# Mutating a minibinder against a CopG domain protein

The target is a bacterial ribbon-helix-helix protein, CopG domain-containing.

Target sequence: MSEIVSLELPGESLRSAQEVASRTHRRVEDVLVEWIDKAAAEVPVESLSDESILSLCDMQMTDADQETLSRLLSRNRENRLSELERRQLGDLMTVYRRGLVRKAQAWKEAVARGLKASLS

Starting binder: SSELNWSHFTKKDRDAMEKMVISYAVQKGGLDKEGLKKFKEELLKKADKNFSSDQKIFLEMFLEEL

Here is the predicted structure of the unmutated complex.
Amino acid sequence: MSEIVSLELPGESLRSAQEVASRTHRRVEDVLVEWIDKAAAEVPVESLSDESILSLCDMQMTDADQETLSRLLSRNRENRLSELERRQLGDLMTVYRRGLVRKAQAWKEAVARGLKASLS
Amino acid sequence: SSELNWSHFTKKDRDAMEKMVISYAVQKGGLDKEGLKKFKEELLKKADKNFSSDQKIFLEMFLEEL
Repeated sequence: MSEIVSLELPGESLRSAQEVASRTHRRVEDVLVEWIDKAAAEVPVESLSDESILSLCDMQMTDADQETLSRLLSRNRENRLSELERRQLGDLMTVYRRGLVRKAQAWKEAVARGLKASLS
Repeated sequence: SSELNWSHFTKKDRDAMEKMVISYAVQKGGLDKEGLKKFKEELLKKADKNFSSDQKIFLEMFLEEL
């Protein structure tokens, strides 16, 4: 679920984001969201609330990404990936791996807190 | 599970992989470097027995940078 938040940024942070946005032809807001997502991924799972832990335990790849992954894997099997598609597949795999590690950390913490039963 | 449908690599296929990773992490208390090495070895051994060639390709790509 997406929500709107208003933030007051330090001048250095805003200037840095504006420079990146200009060089990469993106909106400043998009750069900031990317930076916040990266920083949030570094928060130790052990410091999160029970609700946040349970949310991470249940997170999944979007249906759109799953469909893309399935198509690219099918084409990879047939040796039909273009250079662009090979990069797409690599990027999706990187995102998937990072998400799965964090989900596994959340499950370990949830079991430790008694929120989930241990998996067999 | 081992009943993955290759022509439609689906949410179910991904869930089977995730359950294996999560189950290992919970049983071993985390995914440190030594645990990851053992996990890769065990998963590849299971894949030889239970996965199609296409599923093994996915697994190998998944483990490449893990």

All structures and binding effects here are computed rather than measured, and they may be mistaken.

1. F9→Y/F62→R/E65→Q makes a poorer predicted binder, with no reliable placement on the target. In the starting design, binder F62 lies against target M93, Y96, R97 and L100, E65 forms a salt bridge with target R97, and F9 rests on target L73. Putting a positive charge beside R97 while removing its acidic partner is a plausible cause, though the mutations are not tested separately. The starting sequence remains the working design.

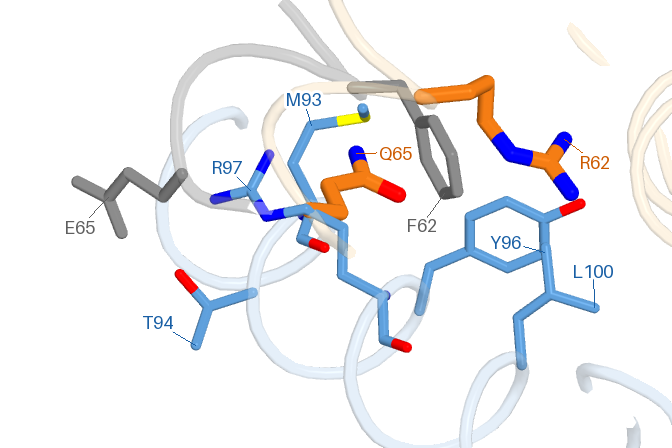
F62→R and E65→Q near target Y96, R97 and L100, with the variant laid onto the earlier pose, old side chains gray, new ones orange and target residues blue. Here and below, any dashes link polar atoms that lie close in one sampled model; the text goes by what most predictions agree on, which may be fewer bonds.

2. With F9→M/D54→E, the modelled interface is about as good as before. Methionine only grazes target L73 and loses the backbone hydrogen bonds that F9 made with target Q66 and S70, while E54, in helix 3, drops the salt bridge to target R77. Binder R14 gains a hydrogen bond to S70, which may offset some of this. Neither mutation is kept.

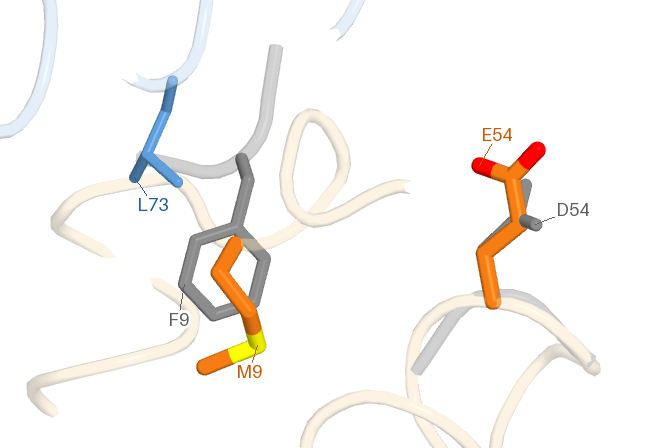
F9→M and D54→E with target L73, the old binder laid onto the new pose.

3. F9→M/K11→R/F62→M leaves predicted binding essentially level and is set aside. Binder M9 again has little contact, but R11, in helix 1, pairs with target D63 and leans on Q66. Binder M62 still covers target M93, Y96 and L100, although it lets go of R97. That patch seems to accept a flexible hydrophobic side chain in place of the ring.

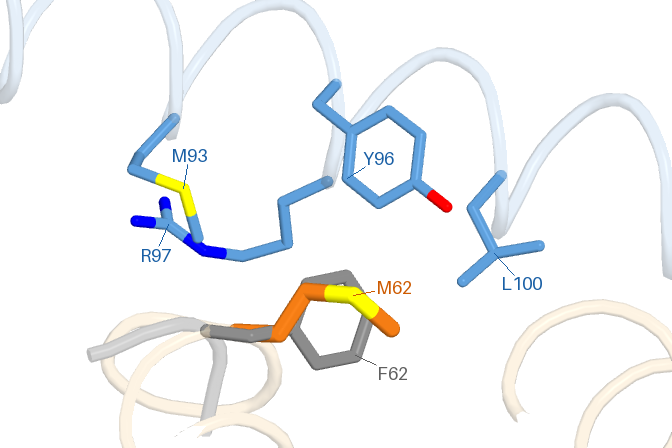
F62→M beside target M93, Y96, R97 and L100.

4. W6→Q/K11→Y/M17→W brings no real change in the modelled interface. In the binder's N-terminal loop, glutamine gives up the tryptophan's contact with target L73, and Y11 finds no lasting partner. The large ring of binder W17 settles against target Y96 and L100, where methionine only brushed Y96. Gain and loss may cancel, and the working design stays as it is.

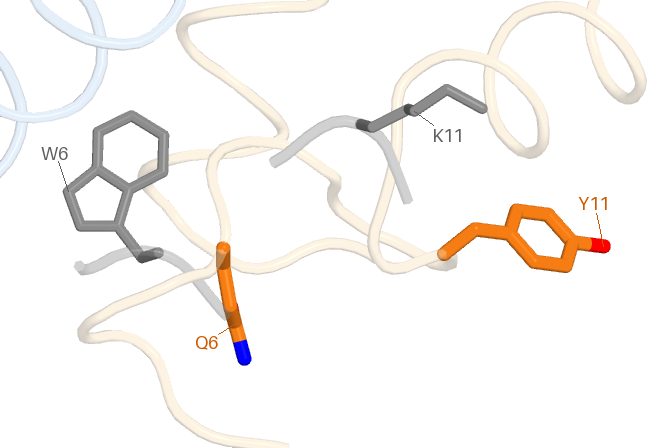
W6→Q and K11→Y, with the old binder laid onto the new pose and no target residue near enough to draw.

5. After E18→I/D54→W/F58→L, the modelled interface deteriorates sharply and the binder has no dependable pose. Binder E18 had hydrogen-bonded to target Y96 and paired with K103, D54 had paired with target R77, and F58 had sat among target L69, L73, M93 and Y96. Isoleucine and tryptophan cannot replace those acids' salt bridges, but with three sites altered the blame cannot be assigned. All are discarded.

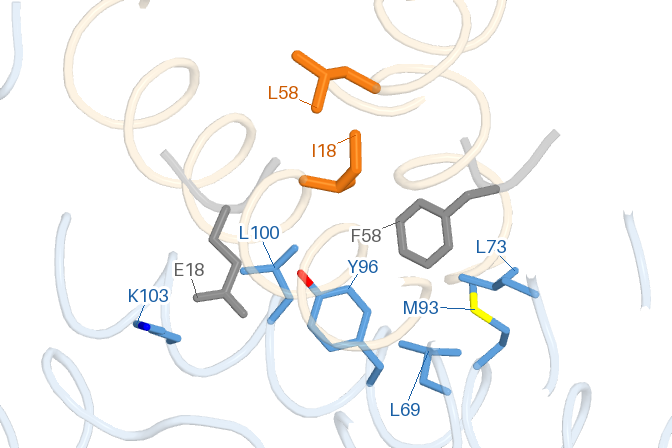
E18→I and F58→L near target L69, L73, M93, Y96, L100 and K103, the variant laid onto the earlier pose.

6. D15→H/I22→E/V26→T gives a much poorer predicted binder, which cannot be placed with confidence and is dropped. Binder D15 had no consistent contact, but I22 and V26 form a hydrophobic face of helix 1. Both meet target W107, with I22 also reaching A104 and L119, and V26 reaching V111. A carboxylate and a hydroxyl would be costly to bury there, which probably explains the result.

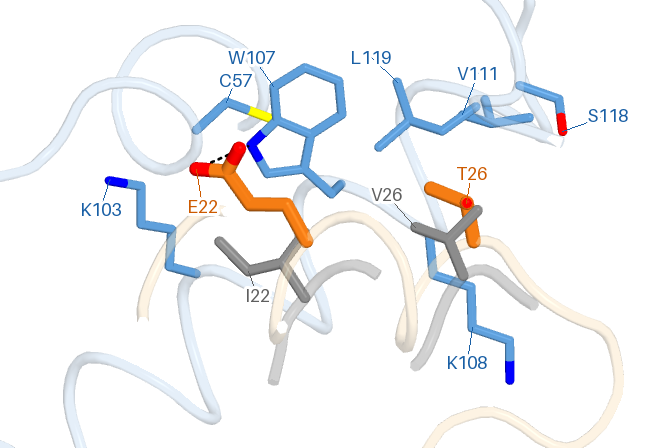
I22→E and V26→T near target K103, W107, V111 and L119.

7. The modelled interface holds steady with R14→Q/E65→I. Binder Q14 keeps the arginine's hydrogen bond to target Q66 and adds one to Y96, while losing contact with target M61. Binder I65 still lies against target R97 but cannot form the salt bridge. Neither charge appears essential, yet the pair offers no advantage and is not adopted.

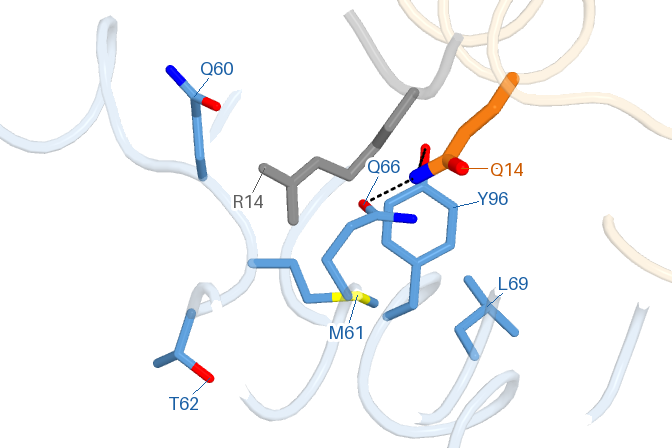
R14→Q among target M61, Q66, L69 and Y96.

8. T10→I/E65→D is neither a better nor a poorer predicted binder. Isoleucine gives the binder's loop contact with target S70 and L73, but neighbouring F9 loses L73 and its backbone hydrogen bond to target Q66, so one hydrophobic residue seems simply to replace another. Binder D65 preserves the salt bridge to target R97. The working design is unchanged.

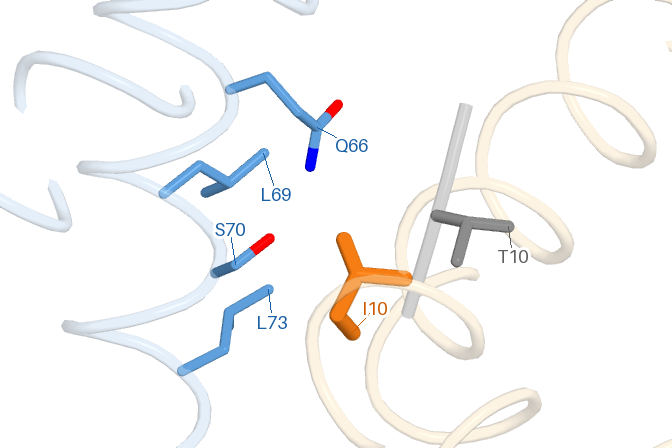
T10→I near target Q66, L69, S70 and L73, the old binder laid onto the new pose.

9. W6→Q/E18→I causes the modelled interface to deteriorate severely, leaving no trustworthy pose, and is rejected. Since W6→Q was tolerated in step 4, albeit with other partners, suspicion falls on E18→I, which also appeared in step 5. Isoleucine could cover target L100, but it offers nothing to the hydroxyl of target Y96 or the amine of K103.

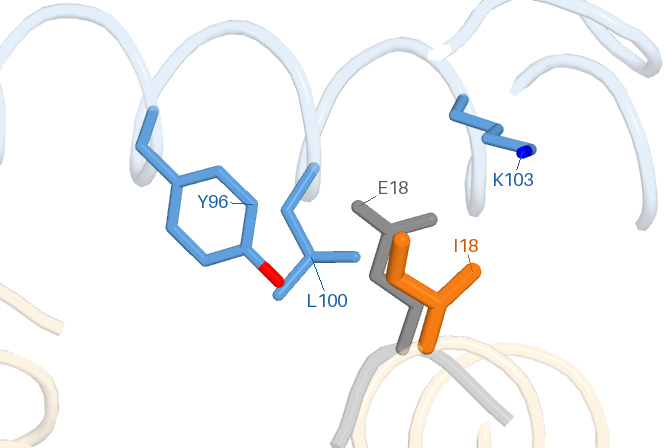
E18→I beside target Y96, L100 and K103.

10. With M17→L/S53→D/F58→L, the modelled interface improves. Binder L17 now rests on target L100, while D53 has no stable partner. The smaller L58 leaves the hydrophobic patch that phenylalanine filled and only skims target N76. Binder F9 picks up target M93 and Y96 from that patch, and H8 meets target R77. This repacking may underlie the gain, though no single mutation can be credited. All three enter the working design.

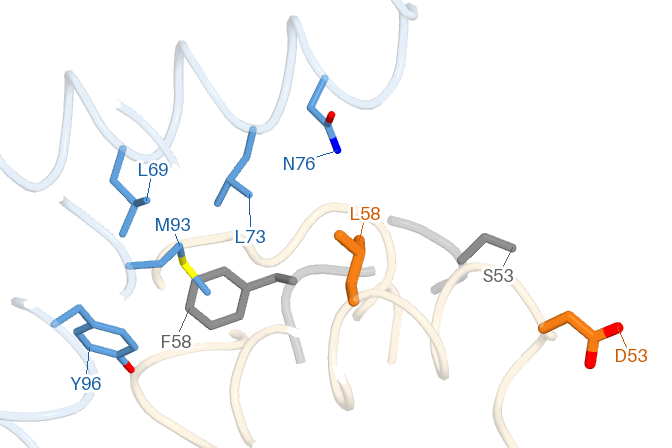
F58→L and S53→D with target L69, L73, N76, M93 and Y96.

11. E18→D/D54→E makes little difference to predicted binding. The shorter D18 stays on target L100 and exchanges the salt bridge with target K103 for a hydrogen bond to Y96. At binder position 54, neither acid holds a target residue in this background, and binder F62 loses its backbone hydrogen bond with target R97. The pair is not carried forward here.

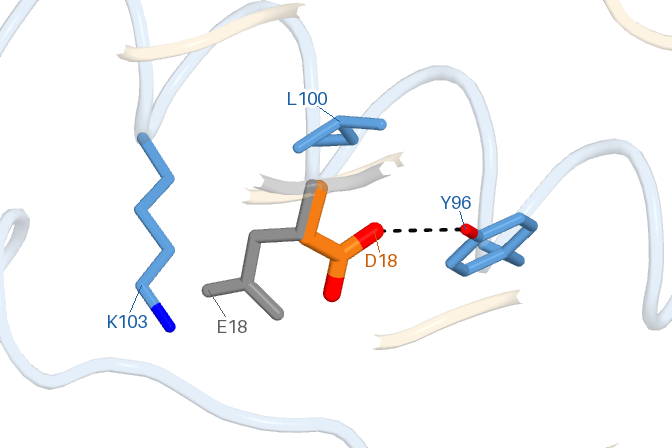
E18→D next to target Y96, L100 and K103.

12. A far poorer predicted binder results from E18→Q/A25→Q/L66→V, and its position on the target is uncertain. Glutamine removes the charge that binder E18 presented to target K103. Binder A25 sat directly against target A104, where a longer side chain may not fit, whereas the terminal L66 had only marginal contacts. Lost charge, crowding or both could be responsible, and the variant is dropped.

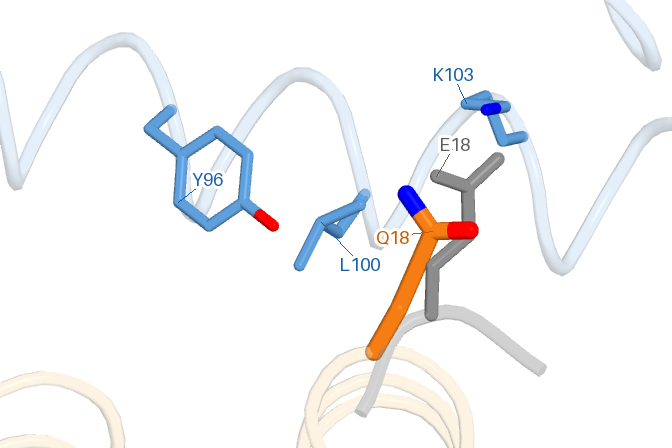
E18→Q with target Y96, L100 and K103.

13. K40→L/M61→L improves the modelled interface greatly. Binder M61 had become only loosely engaged, whereas L61 sits against target M93 and restores a backbone hydrogen bond with R97. Binder D54 regains its salt bridge to target R77 and I57 also meets that arginine, while F9 withdraws from M93 and Y96. The branched leucine may seat helix 3 better. L40, in helix 2, has no persistent target contact, so any contribution from it would presumably be indirect. Both join the working design.

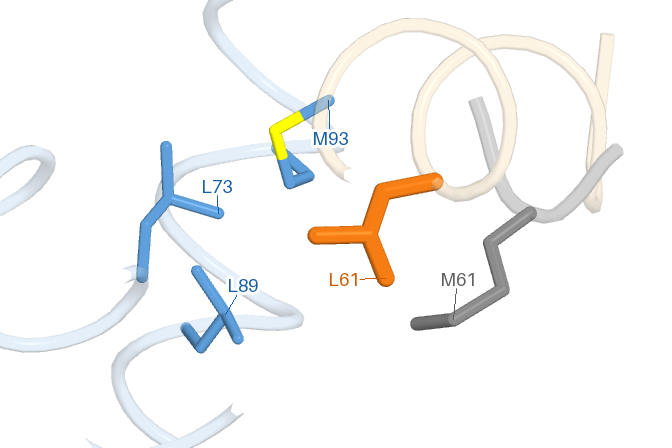
Binder M61→L near target L73, L89 and M93.

14. The modelled interface deteriorates badly with L17→A/I22→R/E65→M, and no convincing pose emerges. Alanine cuts back the side chain that binder L17 laid on target L100, and arginine brings a long, charged group to the site I22 held against target A104, W107 and L119. E65 was contributing little contact. Together with step 6, this suggests that position 22 dislikes charge of either sign, although neither step isolates it. Nothing is retained.

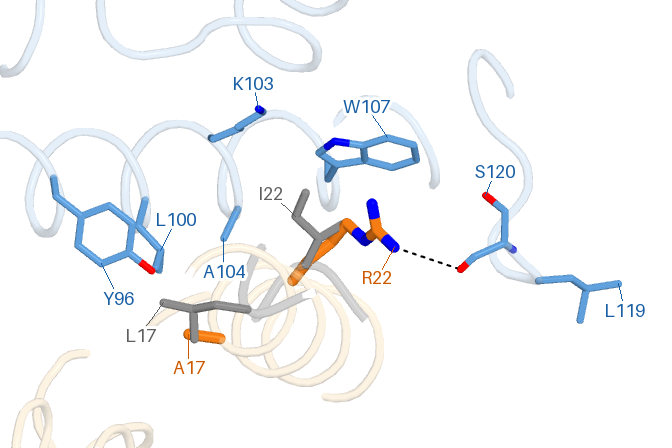
I22→R and L17→A near target Y96, L100, A104, W107 and L119.

15. E18→D/D54→E, applied to the updated working design, yields a better predicted binder. As in step 11, D18 trades target K103 for a hydrogen bond to Y96, but this time E54 holds a salt bridge with target R77. Binder F9, K11 and I22 also gain contacts with target S74, Q66 and K103, respectively. The mutations from step 13 may have positioned helix 3 so that the longer acid is useful. Both are kept.

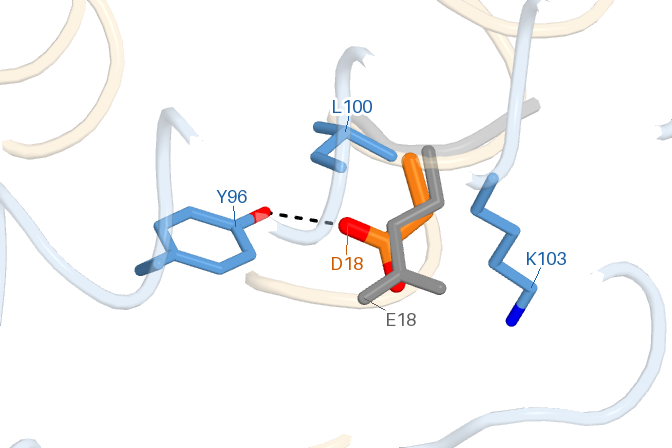
E18→D alongside target Y96, L100 and K103.

16. E54→D/E64→P is a much poorer predicted binder. Binder D54 no longer holds target R77, and although P64 lies against target R97, the N-terminal loop rearranges and F9 loses target S70 and S74. Aspartate did reach R77 in step 13, so its shorter length is unlikely to be the whole explanation. Proline may distort the end of helix 3, since it lacks the amide hydrogen a helix uses. Neither mutation is kept.

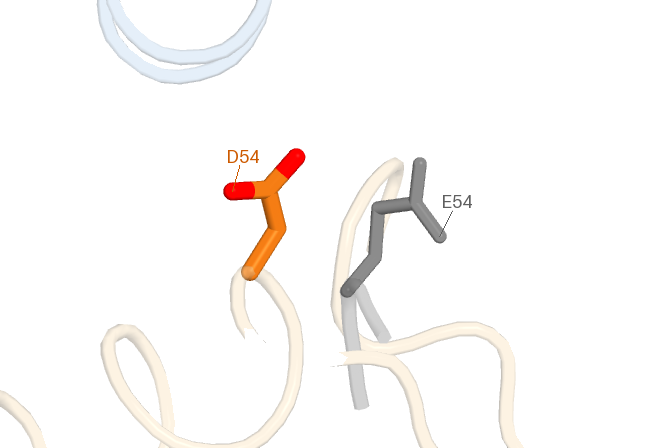
E54→D and E64→P, the old binder laid onto the new pose, with no target residue within drawing range.

The best design is the one from step 15, a far better predicted binder than the start, with a confidently modelled interface. It carries M17→L/E18→D/K40→L/S53→D/D54→E/F58→L/M61→L.

Final binder: SSELNWSHFTKKDRDALDKMVISYAVQKGGLDKEGLKKFLEELLKKADKNFSDEQKILLELFLEEL

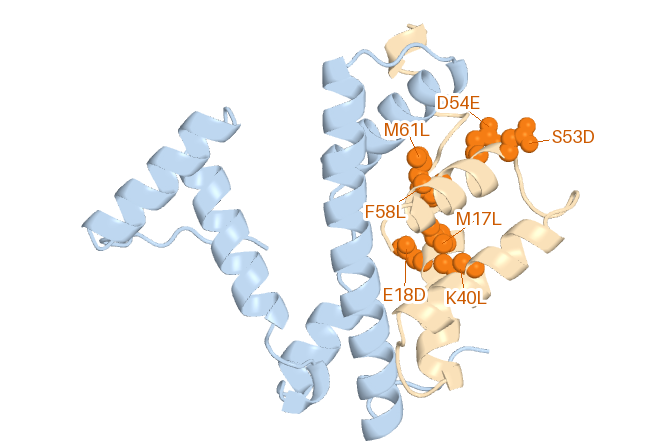
The final complex, with the target pale blue, the binder pale orange and side chains that differ from the start as orange spheres.

The predictions favor a binder that covers the target's helical surface from M93 to V111 with hydrophobic side chains. In helix 1, L17 and V21 meet target Y96 and L100, a small A25 faces A104, and I22 and V26 cover W107. In helix 3, leucines at 58 and 61 lie by target M93 and R97, and F62 spans Y96 to L100, where methionine also seems acceptable. Binder F9 adds loop contacts around target S70 and L73.

The preferred polar contacts are an acid at binder position 18, finally an aspartate bonded to target Y96, and acids at 53 and 54 paired with target R77. Binder R14 hydrogen-bonds to target Q66, a job glutamine can also do, and positions 11 and 65 appear permissive.

The predictions argue against a neutral residue at binder position 18, charge at 22, a polar residue at 26, bulk at 25, arginine at 62 and proline at 64. Each was tested only alongside other mutations, so these cautions are inferences, and as steps 11 and 15 show, the same mutations can fare differently once the rest of the binder has changed.